Engineer: How does a helical minibinder grip a surface made mostly of loops, where exposed backbone and hydrophobic patches lie among charged side chains? That is the problem posed by this site on a 2Fe-2S ferredoxin from Cytophagales.

The target is: MPKVVIKNLKHKEFTFENSQHTILQGLQAAGQDFMFACGGKGRCTTCRVRVLEGAELLSELTAAEYKFATQGRLQPDERLTCQAQIITNHTTQHLVLYVPKPCQLPHLEYNE

The starting binder is: EDYDEFLEEFEKVLLKIVKEGKDARKFTREFQKESNKFYDKFEEEVEEDDDDADEFYFKMENRALKILDEFRKKLNQ

Predicted structure:
């Protein structure tokens, strides 16, 4: 499994278990508090992240993500963590994420 | 059916958590738990392809984020 880094959470690193789960599920399994107001069902964009590096390691956009993109609610460099799955194993590449300010939790310290 | 009353109750519950919140981590978890419950309840009542439901989900999202921002401001005061 590739290393997952949240750049603006002080470059916090995660190594997810070898599974086909979503980014959100991996963060939850690691005990990382994350925003997902709709319960992770693709009904909102609050779990979105900007993908700085490693977009090619992720599954294709889901129907929900495509709909949000056409509405202008999901930018081309963003994915929903409740939808995007890491599909590439056995790589030295990193998945580097950035949490947009509206999606940041108030008890965590984010940085540039 | 009566989405306005549902939205008002959603907002009321979340605002109460903001008003009573002292611990930011505990607040965040309770906030998300209640938000998830309201989304789940609404989803039980709506068709999957209902365009009106999509607009309502968006209203819920905007209210949740606005209320979260109110808590951020409270913590910085």

Analyst: All structures and binding effects here come from computation, not laboratory measurement. Each variant is made from, and compared with, the best design so far.

Engineer: Ala24, in the binder's second helix, touches the target's His107. Does A24P improve predicted binding?

Analyst: No, it's roughly neutral. Proline keeps that contact, and its rigid ring is probably tolerated because it sits near the helix's start.

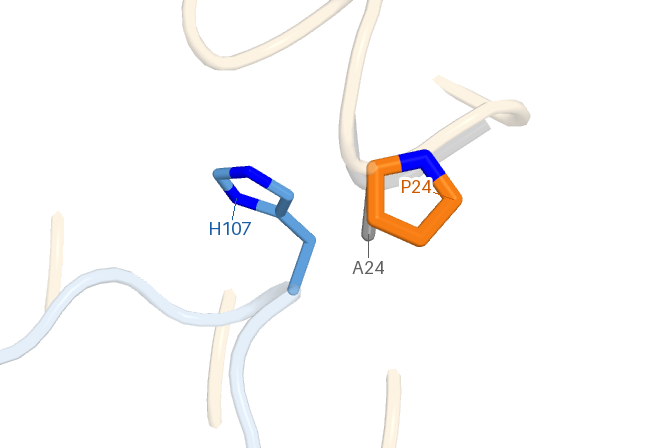
A24P beside His107, with the old side chain gray, the new one orange and target residues blue. Each close-up shows one of several predicted models, with close polar atoms joined by dashes; only those that persist from model to model count as bonds in the text.

Engineer: Tyr57, in the third helix, rests against the target's Arg43. What would you anticipate from Y57L?

Analyst: Essentially no predicted change. Leucine only grazes Arg43, and the binder's Glu43 loses its salt bridge to the target's Lys41. The aromatic ring seems dispensable.

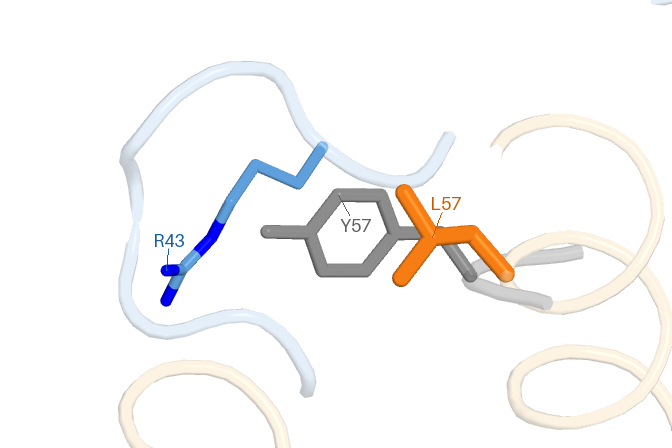
Y57L with the target's Arg43.

Engineer: Phe58 lies against the target's Arg73. Does F58Y make the binder less sticky?

Analyst: No, it's modelled as about equally sticky. Tyrosine offers Arg73 a similar ring, though the binder's Arg29 loses its salt bridge to the target's Asp33.

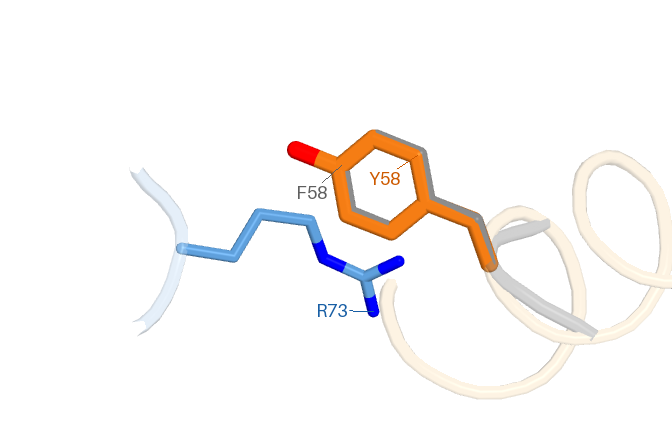
F58Y with the target's Arg73.

Engineer: Tyr57, Leu65 and Phe71 meet the target's Arg43, Thr46 and Pro106, respectively. True or false: Y57F/L65F/F71Y would outperform the best design so far.

Analyst: False, a tie is predicted. Those contacts persist, and the larger Phe65 also reaches the target's Pro102 and Cys103, without evident benefit.

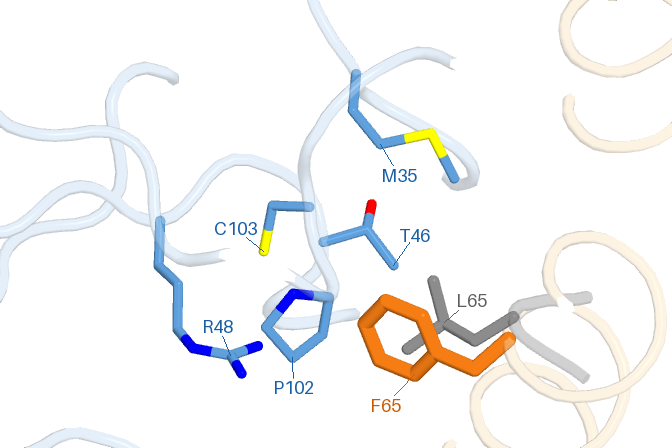
L65F with the target's Thr46, Pro102 and Cys103.

Engineer: Gln32 hydrogen-bonds to the target's backbone at Phe34 and Phe36 and touches Met35 and Phe36. Asn36 bonds to the backbone of Gly39. Would Q32M/N36A be worse or better?

Analyst: Neither, by prediction. Met32 keeps the nonpolar contacts, and Ala36 makes a backbone-to-backbone bond with the target's Ala37. The lost side-chain hydrogen bonds may do little more than replace bonds to water.

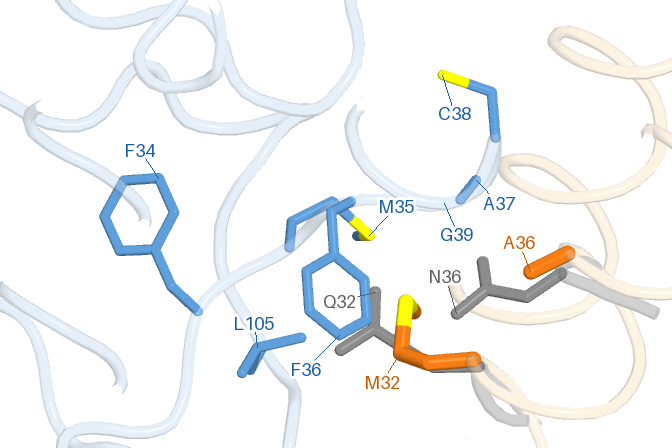
Q32M/N36A along the target's loop from Phe34 to Gly39.

Engineer: Asp54 forms a salt bridge with the target's Lys67, and Leu65 touches its Thr46. Does D54Q/L65A improve predicted binding?

Analyst: No, it's about neutral. Gln54 still touches Lys67 without the charge pairing, while Ala65 has no lasting contact. Neither original interaction looks essential.

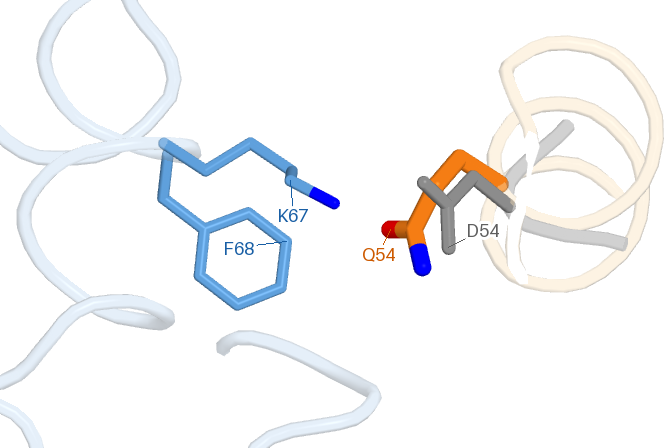
D54Q with the target's Lys67 and Phe68.

Engineer: Arg29 pairs with the target's Asp33, and Gln32 bonds to the backbone of its Phe34 and Phe36. What would you expect from R29Q/Q32L?

Analyst: A predicted improvement, making this the best design so far. Gln29 makes no lasting contact, and Leu32 leans on Phe36 without hydrogen bonds. Leucine may suit that aromatic neighbour, but methionine brought no gain in its variant, and neither substitution is isolated.

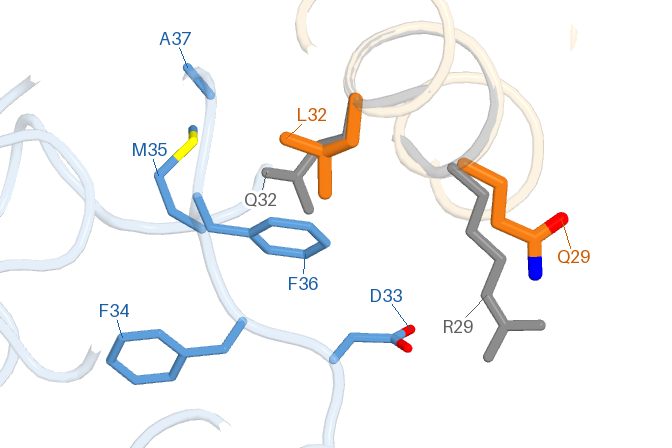
R29Q/Q32L with the target's Asp33, Met35 and Phe36.

Engineer: Tyr39 covers the target's Ala37, Cys38 and Arg43, and Tyr57 also touches Arg43. Glu61 lies along Cys44 to Thr46, hydrogen-bonding to Thr45 and pairing with Arg73. Is Y39K/Y57F/E61A less sticky?

Analyst: Yes, far less sticky in the prediction. Ala61 touches only Cys44, Lys39 loses Arg43, and Phe57 contacts Cys38 and Arg43. Y57F was tolerated earlier, so I suspect the loss of glutamate's polar network, the lysine near a positive patch, or both.

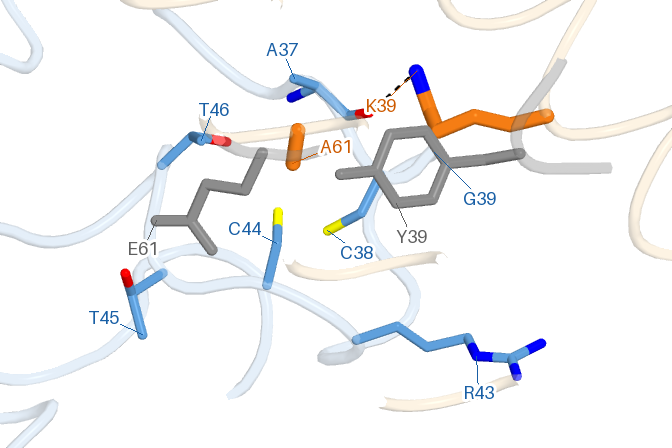
Y39K/E61A with the target's Ala37, Cys38, Arg43, Cys44 and Thr45.

Engineer: Tyr57 and Glu61 have those same partners, and Leu75 skims the target's Pro106. True or false: Y57W/E61P/L75Q would outperform the best design so far.

Analyst: False, it's predicted to underperform. Trp57 and Gln75 keep the old contacts, but Pro61 retains only Cys44. Proline cannot replace glutamate's bonds and may strain the helix. Suspicion again falls on position 61, though it isn't isolated.

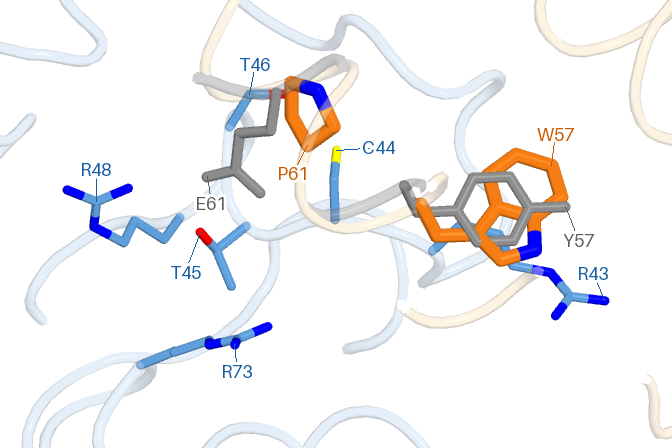
Y57W/E61P with the target's Arg43, Cys44, Thr45 and Arg73.

Engineer: Thr28 touches the target's Leu105 and hydrogen-bonds to His107, while Tyr57 and Phe71 meet Arg43 and Pro106. Would T28E/Y57H/F71Y be worse or better?

Analyst: Worse, as modelled. All those contacts survive, but Glu28 comes close to the target's Asp33. Like charges may repel there, although the other substitutions could contribute.

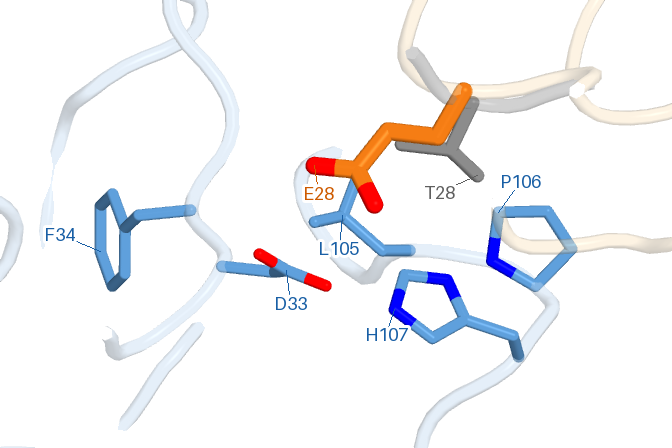
T28E with the target's Asp33, Leu105 and His107.

Engineer: Arg72 hydrogen-bonds to the target's backbone at Lys101 and Gln104. Does R72K improve predicted binding?

Analyst: Yes, and it becomes the best design so far. Lys72 keeps the Gln104 bond, and the binder's Ala24 gains contact with the target's Pro106. The slimmer side chain may let the helices settle closer, but the contacts don't clearly explain the gain.

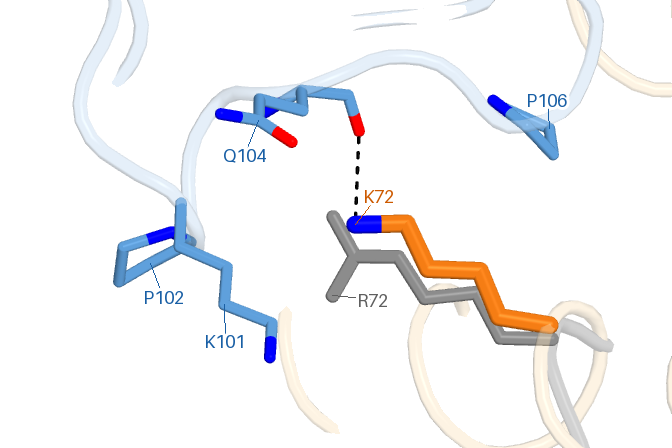
R72K with the target's Lys101 and Gln104.

Engineer: Gly21, in a binder loop, has no lasting target contact. Ala24 touches the target's Pro106 and His107, and Phe71 touches Pro106. What do you anticipate from G21V/A24P/F71Y?

Analyst: A computed improvement, so all three carry forward. Each position keeps its contact pattern, while the binder's Leu32 gains the target's Met35. Valine and proline might stiffen the turn into the second helix. A24P alone was neutral earlier, however, and no single substitution can take the credit.

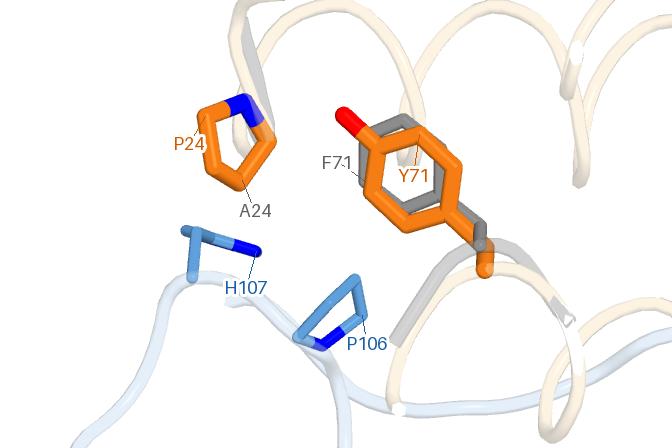
A24P/F71Y with the target's Pro106 and His107.

Engineer: Val13, in the first helix, is away from the interface. Is V13T less sticky?

Analyst: No, about equally sticky by prediction. Threonine is similar in shape and likewise stays off the target, though the binder's Tyr39 loses contact with the target's Cys44.

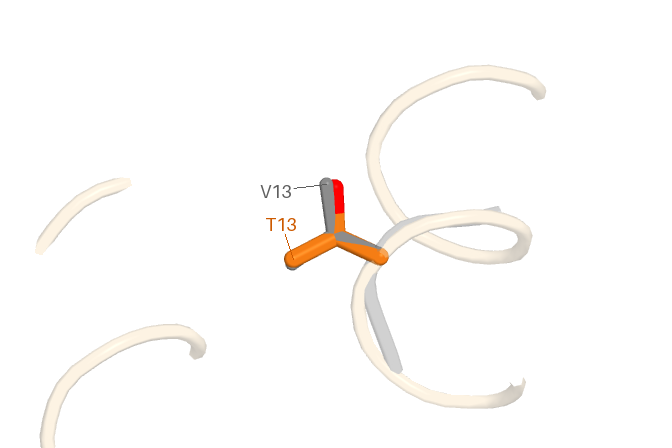
V13T, with no target residue near enough to draw.

Engineer: Thr28 still touches the target's Leu105 and bonds to His107. True or false: T28L would outperform the best design so far.

Analyst: False, it's expected to underperform. Leucine touches both residues and Asp33 but cannot make the hydrogen bond, and the binder's Pro24 and Phe27 lose the target's Pro106. Glutamate kept that bond, yet its variant also declined, so this spot may prefer a small side chain.

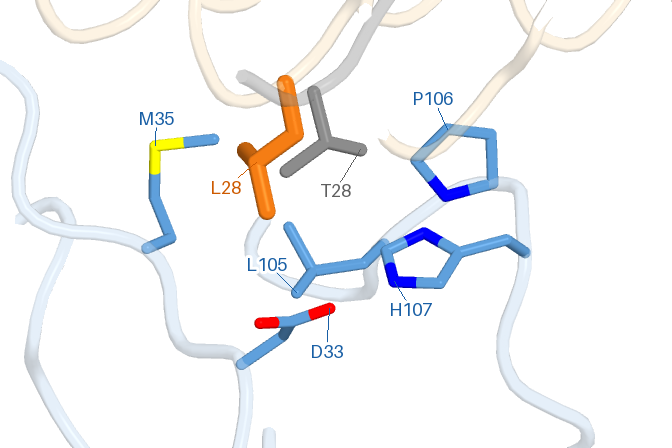
T28L with the target's Asp33, Leu105, Pro106 and His107.

Engineer: Tyr39 covers the target's Ala37, Cys38, Arg43 and Cys44. Leu68 touches its Pro106, and Asp69 has no lasting contact. Would Y39F/L68N/D69A be worse or better?

Analyst: Neither, in the prediction. Phe39 keeps those partners, and Ala69 stays clear. Asn68 trades Pro106 for the target's Met35 and a backbone hydrogen bond at Gln104, perhaps an even exchange.

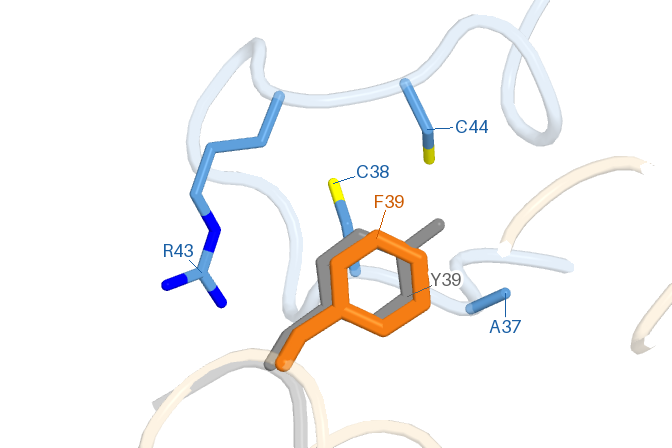
Y39F with the target's Ala37, Cys38, Arg43 and Cys44.

Engineer: Tyr39 also bonds through its backbone to the target's Arg43, while Lys73 has no lasting contact. Does Y39F/K73I improve predicted binding?

Analyst: No, it's roughly neutral. Phe39 loses Cys44 but keeps the backbone bond, which needs no hydroxyl. Ile73 stays off the target.

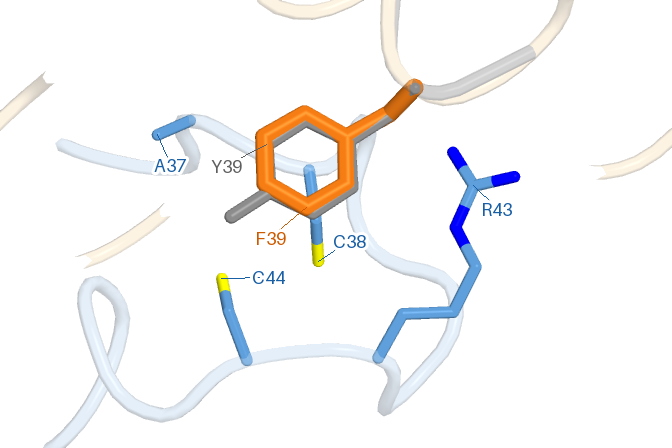
Y39F with the target's Cys38, Arg43 and Cys44.

Engineer: What would you anticipate from Y39F alone, at that same patch?

Analyst: Essentially no predicted change. Phenylalanine again holds the target's Ala37, Cys38 and Arg43 while losing Cys44, suggesting that tyrosine's hydroxyl contributes little.

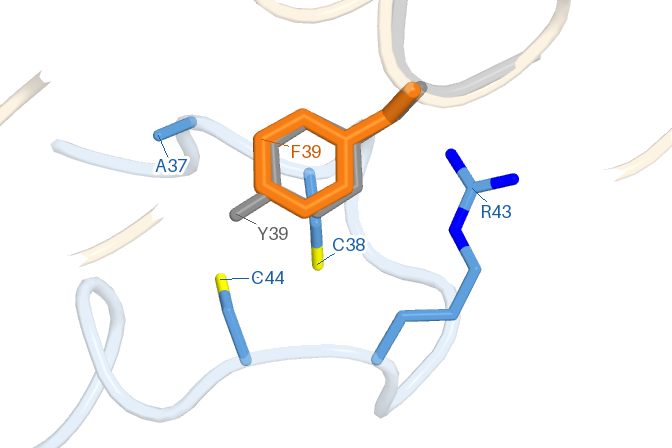
Y39F beside the target's Ala37, Cys38, Arg43 and Cys44.

Engineer: Which design is best overall?

Analyst: The one carrying G21V/A24P/R29Q/Q32L/F71Y/R72K. It is predicted to bind far better than the start, with a confidently modelled interface.

Its sequence is: EDYDEFLEEFEKVLLKIVKEVKDPRKFTQEFLKESNKFYDKFEEEVEEDDDDADEFYFKMENRALKILDEYKKKLNQ

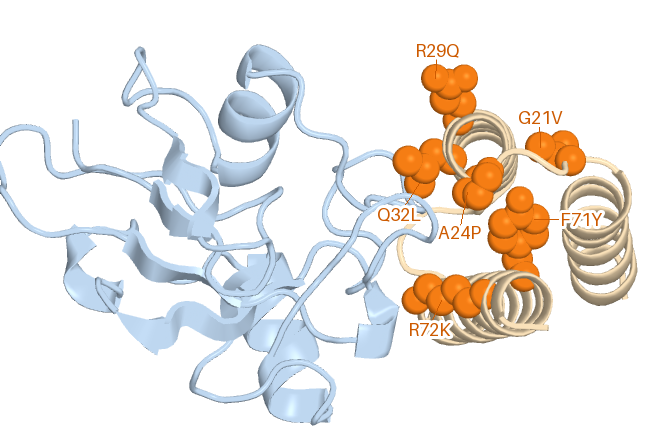
The final complex, target pale blue and binder pale orange, with the changed side chains as orange spheres.

Engineer: What does this target want from a binder?

Analyst: The predictions favor glutamate at binder position 61, facing the target's Thr45 and Arg73, and an aromatic ring at 39, although the evidence for both comes from combined substitutions. They favor small, polar threonine at 28 beside the target's His107, lysine over arginine at 72, and leucine at 32 together with glutamine at 29.

In the final model, the binder's Pro24, Phe27, Leu68, Tyr71 and Leu75 surround the target's Pro106, while its Asp40 and Glu43 pair with the target's Lys41 and Arg43. Binder positions 54, 57 and 65 look forgiving. The predictions argue against larger or acidic side chains at 28, alanine or proline at 61, and possibly lysine at 39.